# Side-chain substitutions in a minibinder against a VapC family toxin

The starting design is a 74-residue minibinder that lays two helices against a type II toxin-antitoxin system VapC family toxin from Cryptosporangium phraense. All structures and binding effects here are computed estimates, with no experimental test behind them.

Target sequence: MREVVVLDTNVASDLFVRRTLPRQVSEALRGASTAITFVTVGELTKWTDLRNWGSARRNQLEGWLSRHEHLEPDDAVAVTWGHLAAAAIRRGRKVSENDTWIAACCLVDGVPLATLNMKDFVGFARYHGLDLRGVEEAEELDQ

Starting binder: MTEGERIERRYNRMARNQRRFLARGRADLAAAEASGDRERAAELRRRIQALEDFARGFFPALGRLLERKRREEQ

Binder helix 1 faces acidic residues: R6 forms a salt bridge with target D74, R9 with D109, and R10 with both. Further along, binder M14 rests against target L107 and V108, and F21 against G129.

On binder helix 2, F54, F58, L62 and L65 follow the target helix from L84 back to D75, where binder K69 forms a salt bridge. Binder R47 and A50 meet the target's R126/Y127 patch. Each variant is compared with the parent sequence, meaning the best design up to that point.

## 1. E43F

Flag on E43F: a predicted affinity loss. On helix 2, E43 only grazes target Y127, whereas phenylalanine leans against R126. Binder R47 gains a hydrogen bond to the R126 backbone, but R9 loses its salt bridge to target D109. Removing an acid near two arginines may cost more than the ring recovers, and E43 stays.

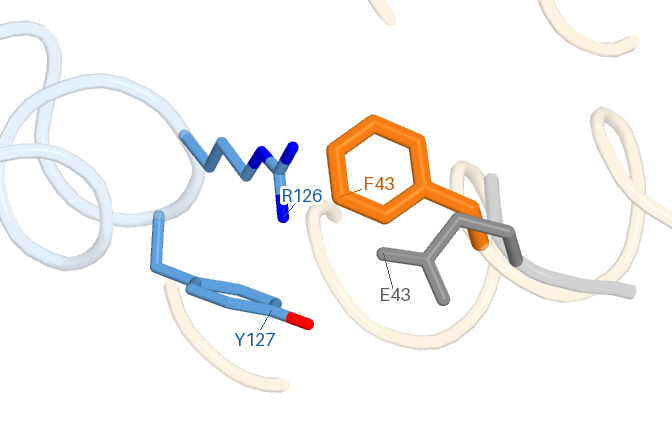
E43F beside target R126 and Y127, with the old side chain gray, the new one orange and target residues blue. The close-ups each come from a single predicted structure, whose polar contacts are dashed; the text follows the consensus of the predictions, so the two can differ.

## 2. F21L/R47Y

The way I see it, F21L/R47Y is a predicted loss for binding. Tyrosine keeps R47's contacts with target R126 and Y127 without the like-charge pairing, but L21 only skims H128 and G129. Binder L51 reaches target H128, while the R9 salt bridge and L65's contact with target A76 disappear. Neither substitution can be blamed individually, and the pair is dropped.

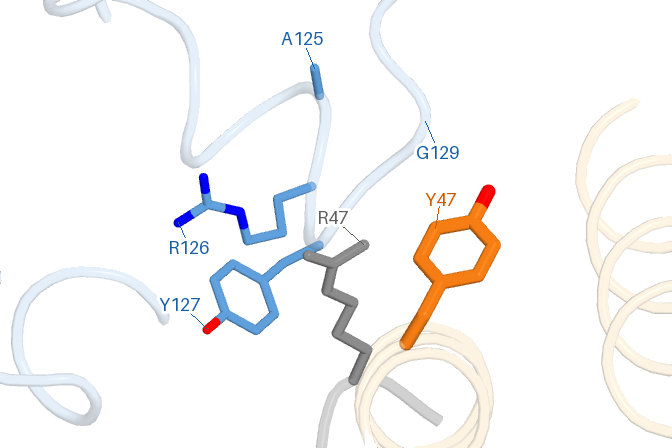
R47Y with target A125, R126, Y127 and G129.

## 3. R47Y

Evaluated R47Y alone: this binder is predicted to bind far more weakly than the parent sequence. The model cannot place it reliably, so there are no new contacts to explain why. Removing the positive charge beside target R126 sounds helpful, but it evidently isn't enough in this background.

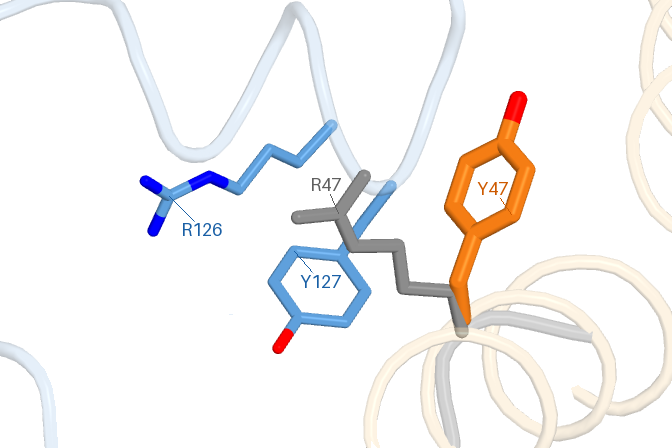
R47Y laid onto the earlier design's pose, with target R126 and Y127.

## 4. R47A/L65P

The R47A/L65P variant shows much poorer predicted binding, with no dependable docking arrangement. Alanine lacks R47's reach toward target R126 and Y127. Proline replaces a leucine lying against target D75 and A76 and may also distort helix 2, since it cannot donate a backbone hydrogen bond. Either could be responsible.

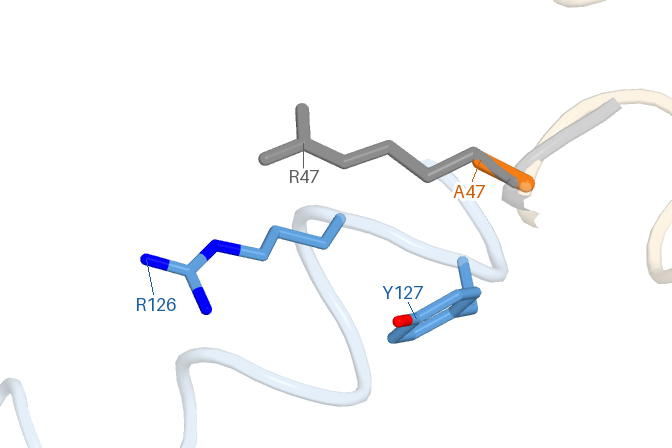
R47A laid onto the earlier design's pose, with target R126 and Y127.

## 5. R10N/F58Q

Carrying R10N/F58Q, the binder is expected to interact far more weakly than the parent sequence. Its position becomes uncertain. Asparagine cannot reproduce R10's salt bridges to target D74 and D109, and glutamine puts a polar amide where F58 covers target V79, T80 and H83. Both helices may lose their grip.

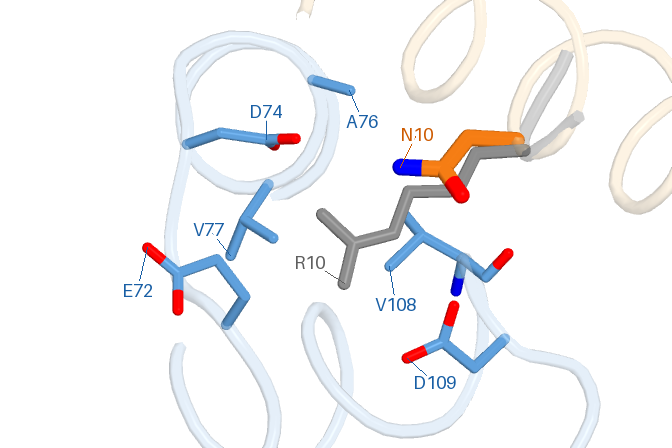
R10N laid onto the earlier design's pose, with target E72, D74, A76, V77, V108 and D109.

## 6. R10G/F54L

Flag on R10G/F54L: a large predicted affinity loss, with no reliable placement. Glycine removes R10's salt bridges and its hydrogen bond to the target E72 backbone, and it tends to loosen helices. Leucine replaces the ring that meets target H83, L84 and H128. The two effects cannot be separated here.

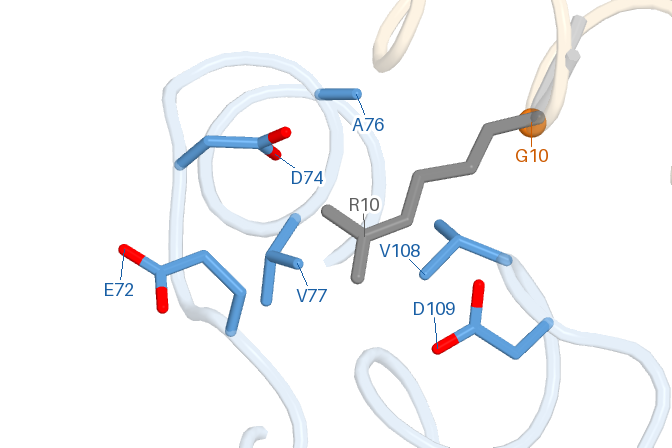
R10G laid onto the earlier design's pose, with target E72, D74, A76, V77, V108 and D109.

## 7. F21V/A50F

I read F21V/A50F as a large loss for predicted binding, and the complex is too uncertain to interpret. Valine shortens the side chain facing target G129 and suits helices poorly. Phenylalanine might crowd the spot where small A50 meets target Y127. The starting design remains the parent sequence.

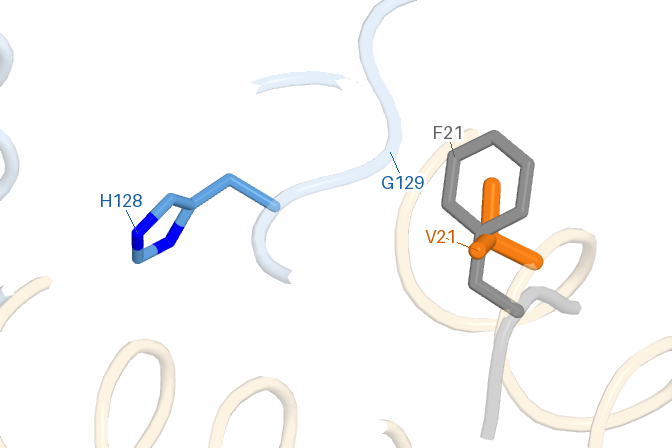
F21V with target H128 and G129.

## 8. F21L

Evaluated F21L alone: this binder is predicted to bind more strongly than the parent sequence. Where F21 contacts target G129, leucine fits against both H128 and G129. Binder N17 gains a hydrogen bond to the H128 backbone and L62 reaches target V79, although A50 loses Y127.

The smaller side chain may let helix 1 settle better against this helix end and loop. F21L is carried forward as the new parent sequence.

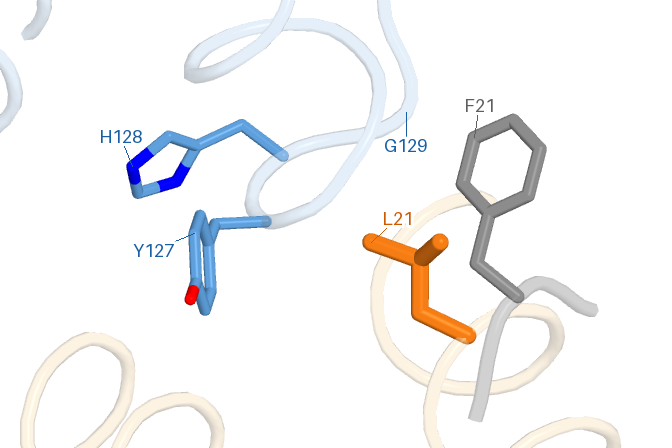
F21L with target Y127, H128 and G129.

## 9. R47Y/A61T

The R47Y/A61T variant shows essentially unchanged predicted binding. Y47 keeps the contacts with target R126 and Y127, and T61 sits against V79, which alanine only brushes. Binder A50 regains Y127, but N17's hydrogen bond and L21's contact with target H128 are lost. Gains and losses seem to cancel, so the parent sequence stands.

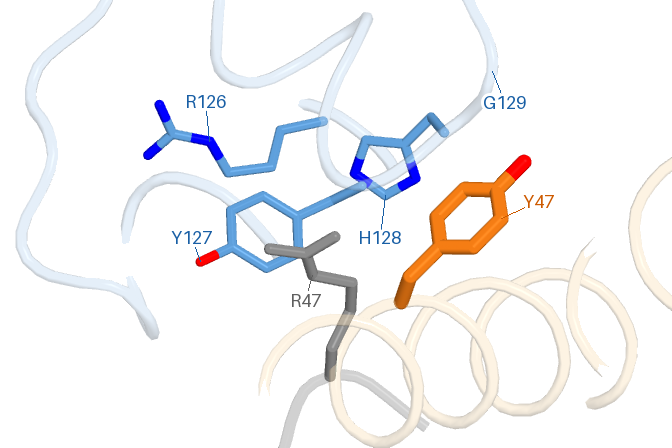
R47Y with target R126, Y127, H128 and G129.

## 10. G57A/L65Y

With G57A/L65Y, the modeled interaction is far weaker than that of the parent sequence. No trustworthy complex emerges. Alanine usually stabilizes a helix relative to glycine, but its methyl group needs room near target H83. Tyrosine may likewise be too bulky against target D75 and A76.

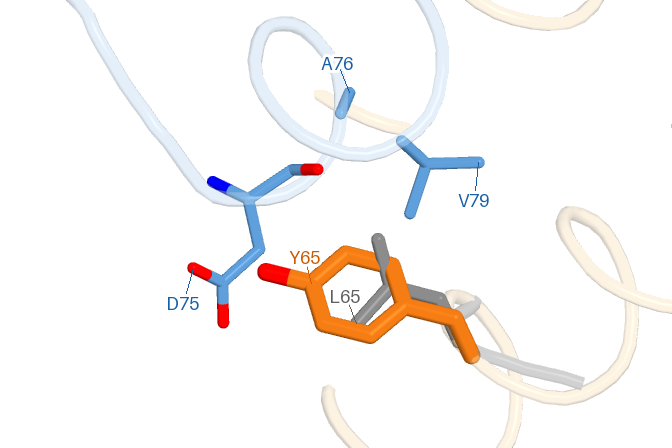
L65Y laid onto the earlier design's pose, with target D75, A76 and V79.

## 11. A61T

Flag on A61T: probably a no-op for predicted affinity. Threonine again reaches target V79, but binder L62 loses that same contact, and N17 and L21 lose their hold on target H128. The extra bulk appears to redistribute contacts without improving them, so alanine stays. Set beside variant 9, this suggests R47Y is roughly neutral when L21 and T61 are present.

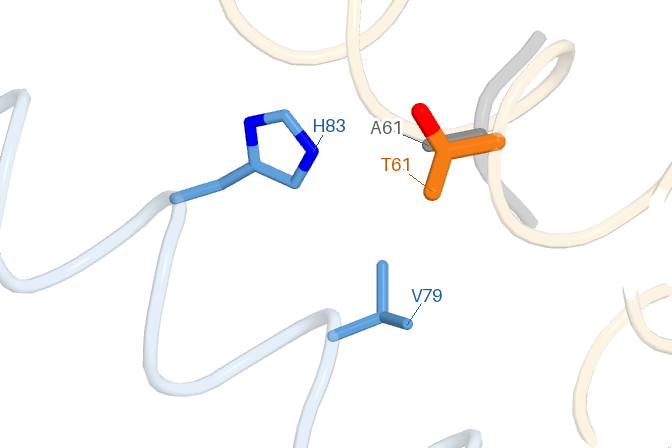
A61T with target V79 and H83.

## 12. R13W

To my eye, R13W is a major predicted loss for binding. In the parent sequence, R13 on helix 1 lies against target D109. Tryptophan instead contacts G110 and hydrogen-bonds to the L107 backbone, while binder R6 and R10 lose contacts with target E72, and I7 with A76. A large neutral ring probably suits this acidic edge less well than a flexible, positive side chain.

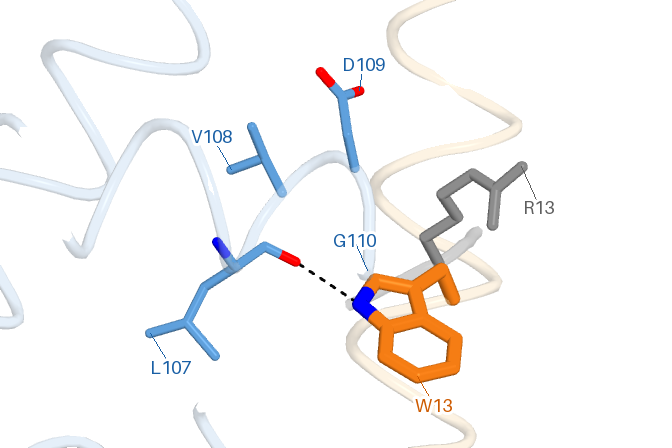
R13W with target L107, V108, D109 and G110.

## 13. R13H/F54H

Evaluated R13H/F54H: the prediction is far weaker binding than for the parent sequence. H13 still touches target D109, though histidine is mostly uncharged at neutral pH. H54 makes no consistent contact, giving up F54's fit against target H83, L84 and H128. That points to the more polar ring at 54, but position 13 may contribute too.

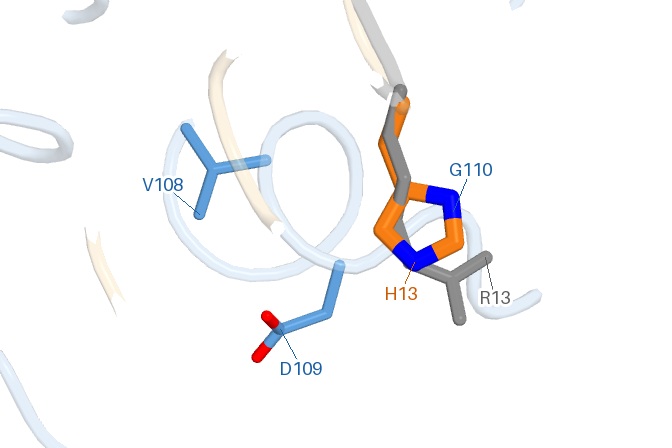
R13H with target V108, D109 and G110.

## 14. F54L

The F54L variant shows much poorer predicted binding, and the model finds no convincing way to dock it. This isolates a substitution from variant 6, now in the L21 background. With both leucine and histidine appearing in much weaker designs, I infer that the site at target H83, L84 and H128 wants a broad, nonpolar ring.

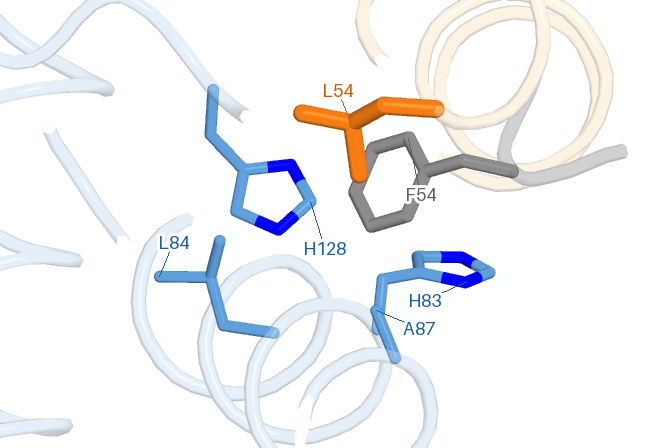
F54L with target H83, L84, A87 and H128.

## 15. N17Y

Carrying N17Y, the binder forms a far weaker predicted interaction than the parent sequence. Its orientation is unresolved. Asparagine's compact amide hydrogen-bonds to the target H128 backbone, and tyrosine probably cannot make that bond or fit the same space.

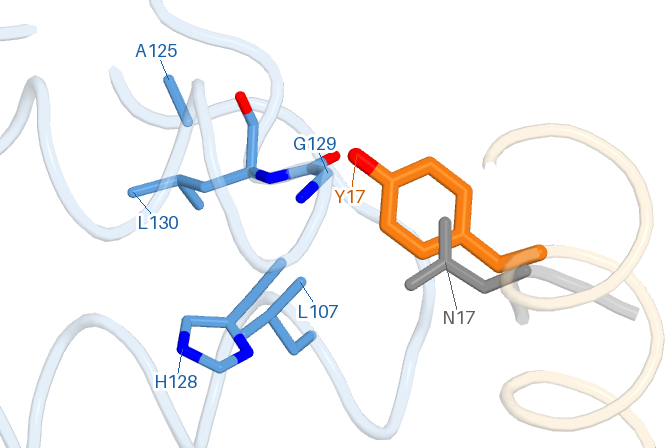
N17Y laid onto the earlier design's pose, with target L107, A125, H128, G129 and L130.

## 16. F58W/L65F

Flag on F58W/L65F: a steep predicted drop in affinity, without a credible bound structure. Both substitutions enlarge hydrophobic residues already touching the target, F58 at V79, T80 and H83, and L65 at D75 and A76. Crowding is plausible, though neither substitution is isolated.

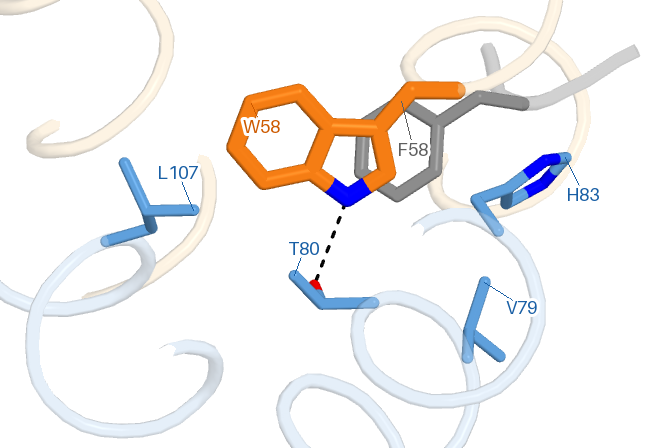
F58W with target V79, T80, H83 and L107.

## 17. R9H/A61L

The way I see it, R9H/A61L is a large predicted loss for binding. H9 gives up the salt bridge to target D109 and finds no lasting replacement. L61 reaches target V79, but binder N17 loses its hydrogen bond and I7 leaves target A76. The missing charge, the added bulk or both could account for it.

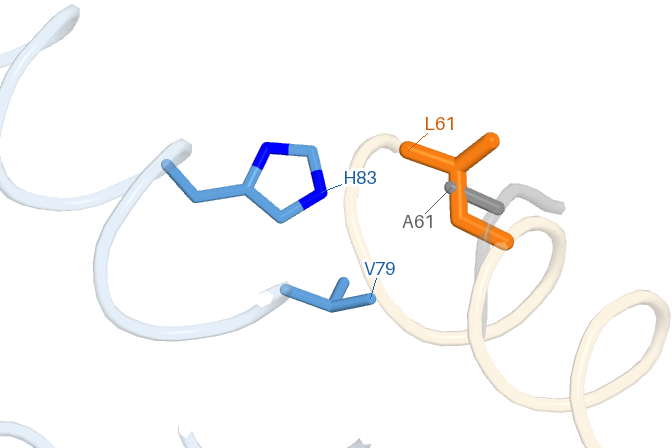
A61L with target V79 and H83.

## 18. R10H/R47Y

Evaluated R10H/R47Y: this binder is predicted to bind far more strongly than the parent sequence. H10 gives up arginine's salt bridges and its bond to the target E72 backbone. Instead it hydrogen-bonds to target T80 and the L107 backbone while nestling against L107 and V108. Binder R6 picks up a salt bridge to target D109, and R13 bonds to the V108 backbone.

Y47 keeps its contacts with target R126 and Y127, adds a hydrogen bond to the R126 backbone and removes the like-charge pairing. Its earlier showings make me suspect H10 matters, but R10H is never tried alone, so the credit belongs to the pair. Both are carried forward.

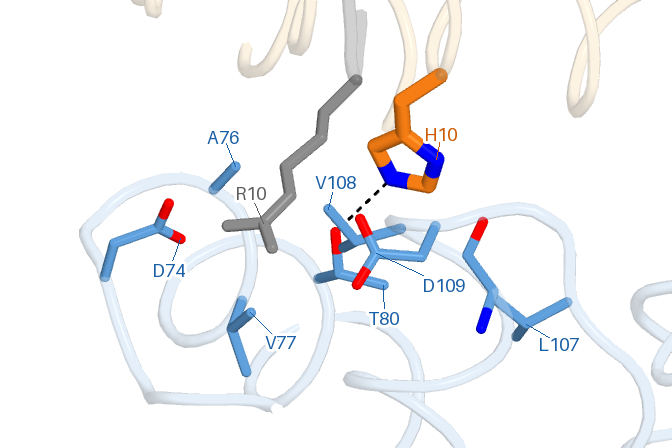
R10H with target D74, A76, V77, T80, L107, V108 and D109.

## What this target wants from a binder

The best design overall is R10H/F21L/R47Y, with a confidently modeled interface and far better predicted binding than the start.

Final binder: MTEGERIERHYNRMARNQRRLLARGRADLAAAEASGDRERAAELRRYIQALEDFARGFFPALGRLLERKRREEQ

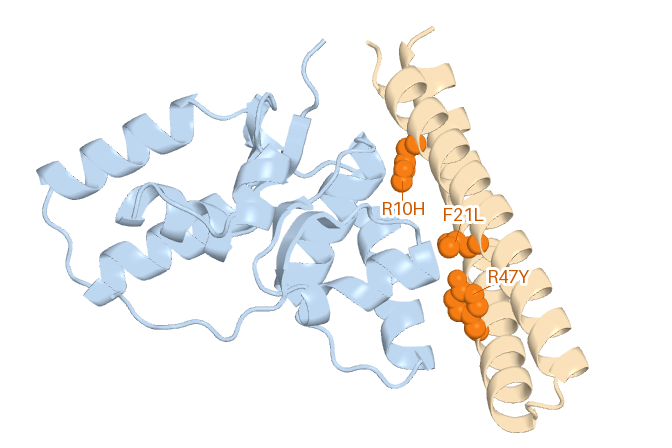
The final complex, with the target pale blue, the binder pale orange and side chains that differ from the start as orange spheres.

On binder helix 1, the predictions favor compact hydrogen-bonding residues, H10 toward target T80 and L107 and N17 toward H128, with leucine at 21. They also favor keeping R6 and R13 along the target's acidic edge.

On helix 2, they favor phenylalanine at 54 against target H83, L84 and H128, and tyrosine at 47 when accompanied by H10 and L21. Binder E43 and K69 supply salt bridges to target R126 and D75. F58 and L65 look worth keeping, although they are only changed in pairs.

The modeled results argue against large aromatics at 13, 17 and 43 and against replacing F54 with leucine or histidine, and extra bulk at 61 shows no benefit. Check substitutions in context, since R47Y appears in variants ranging from far weaker to far stronger in predicted binding.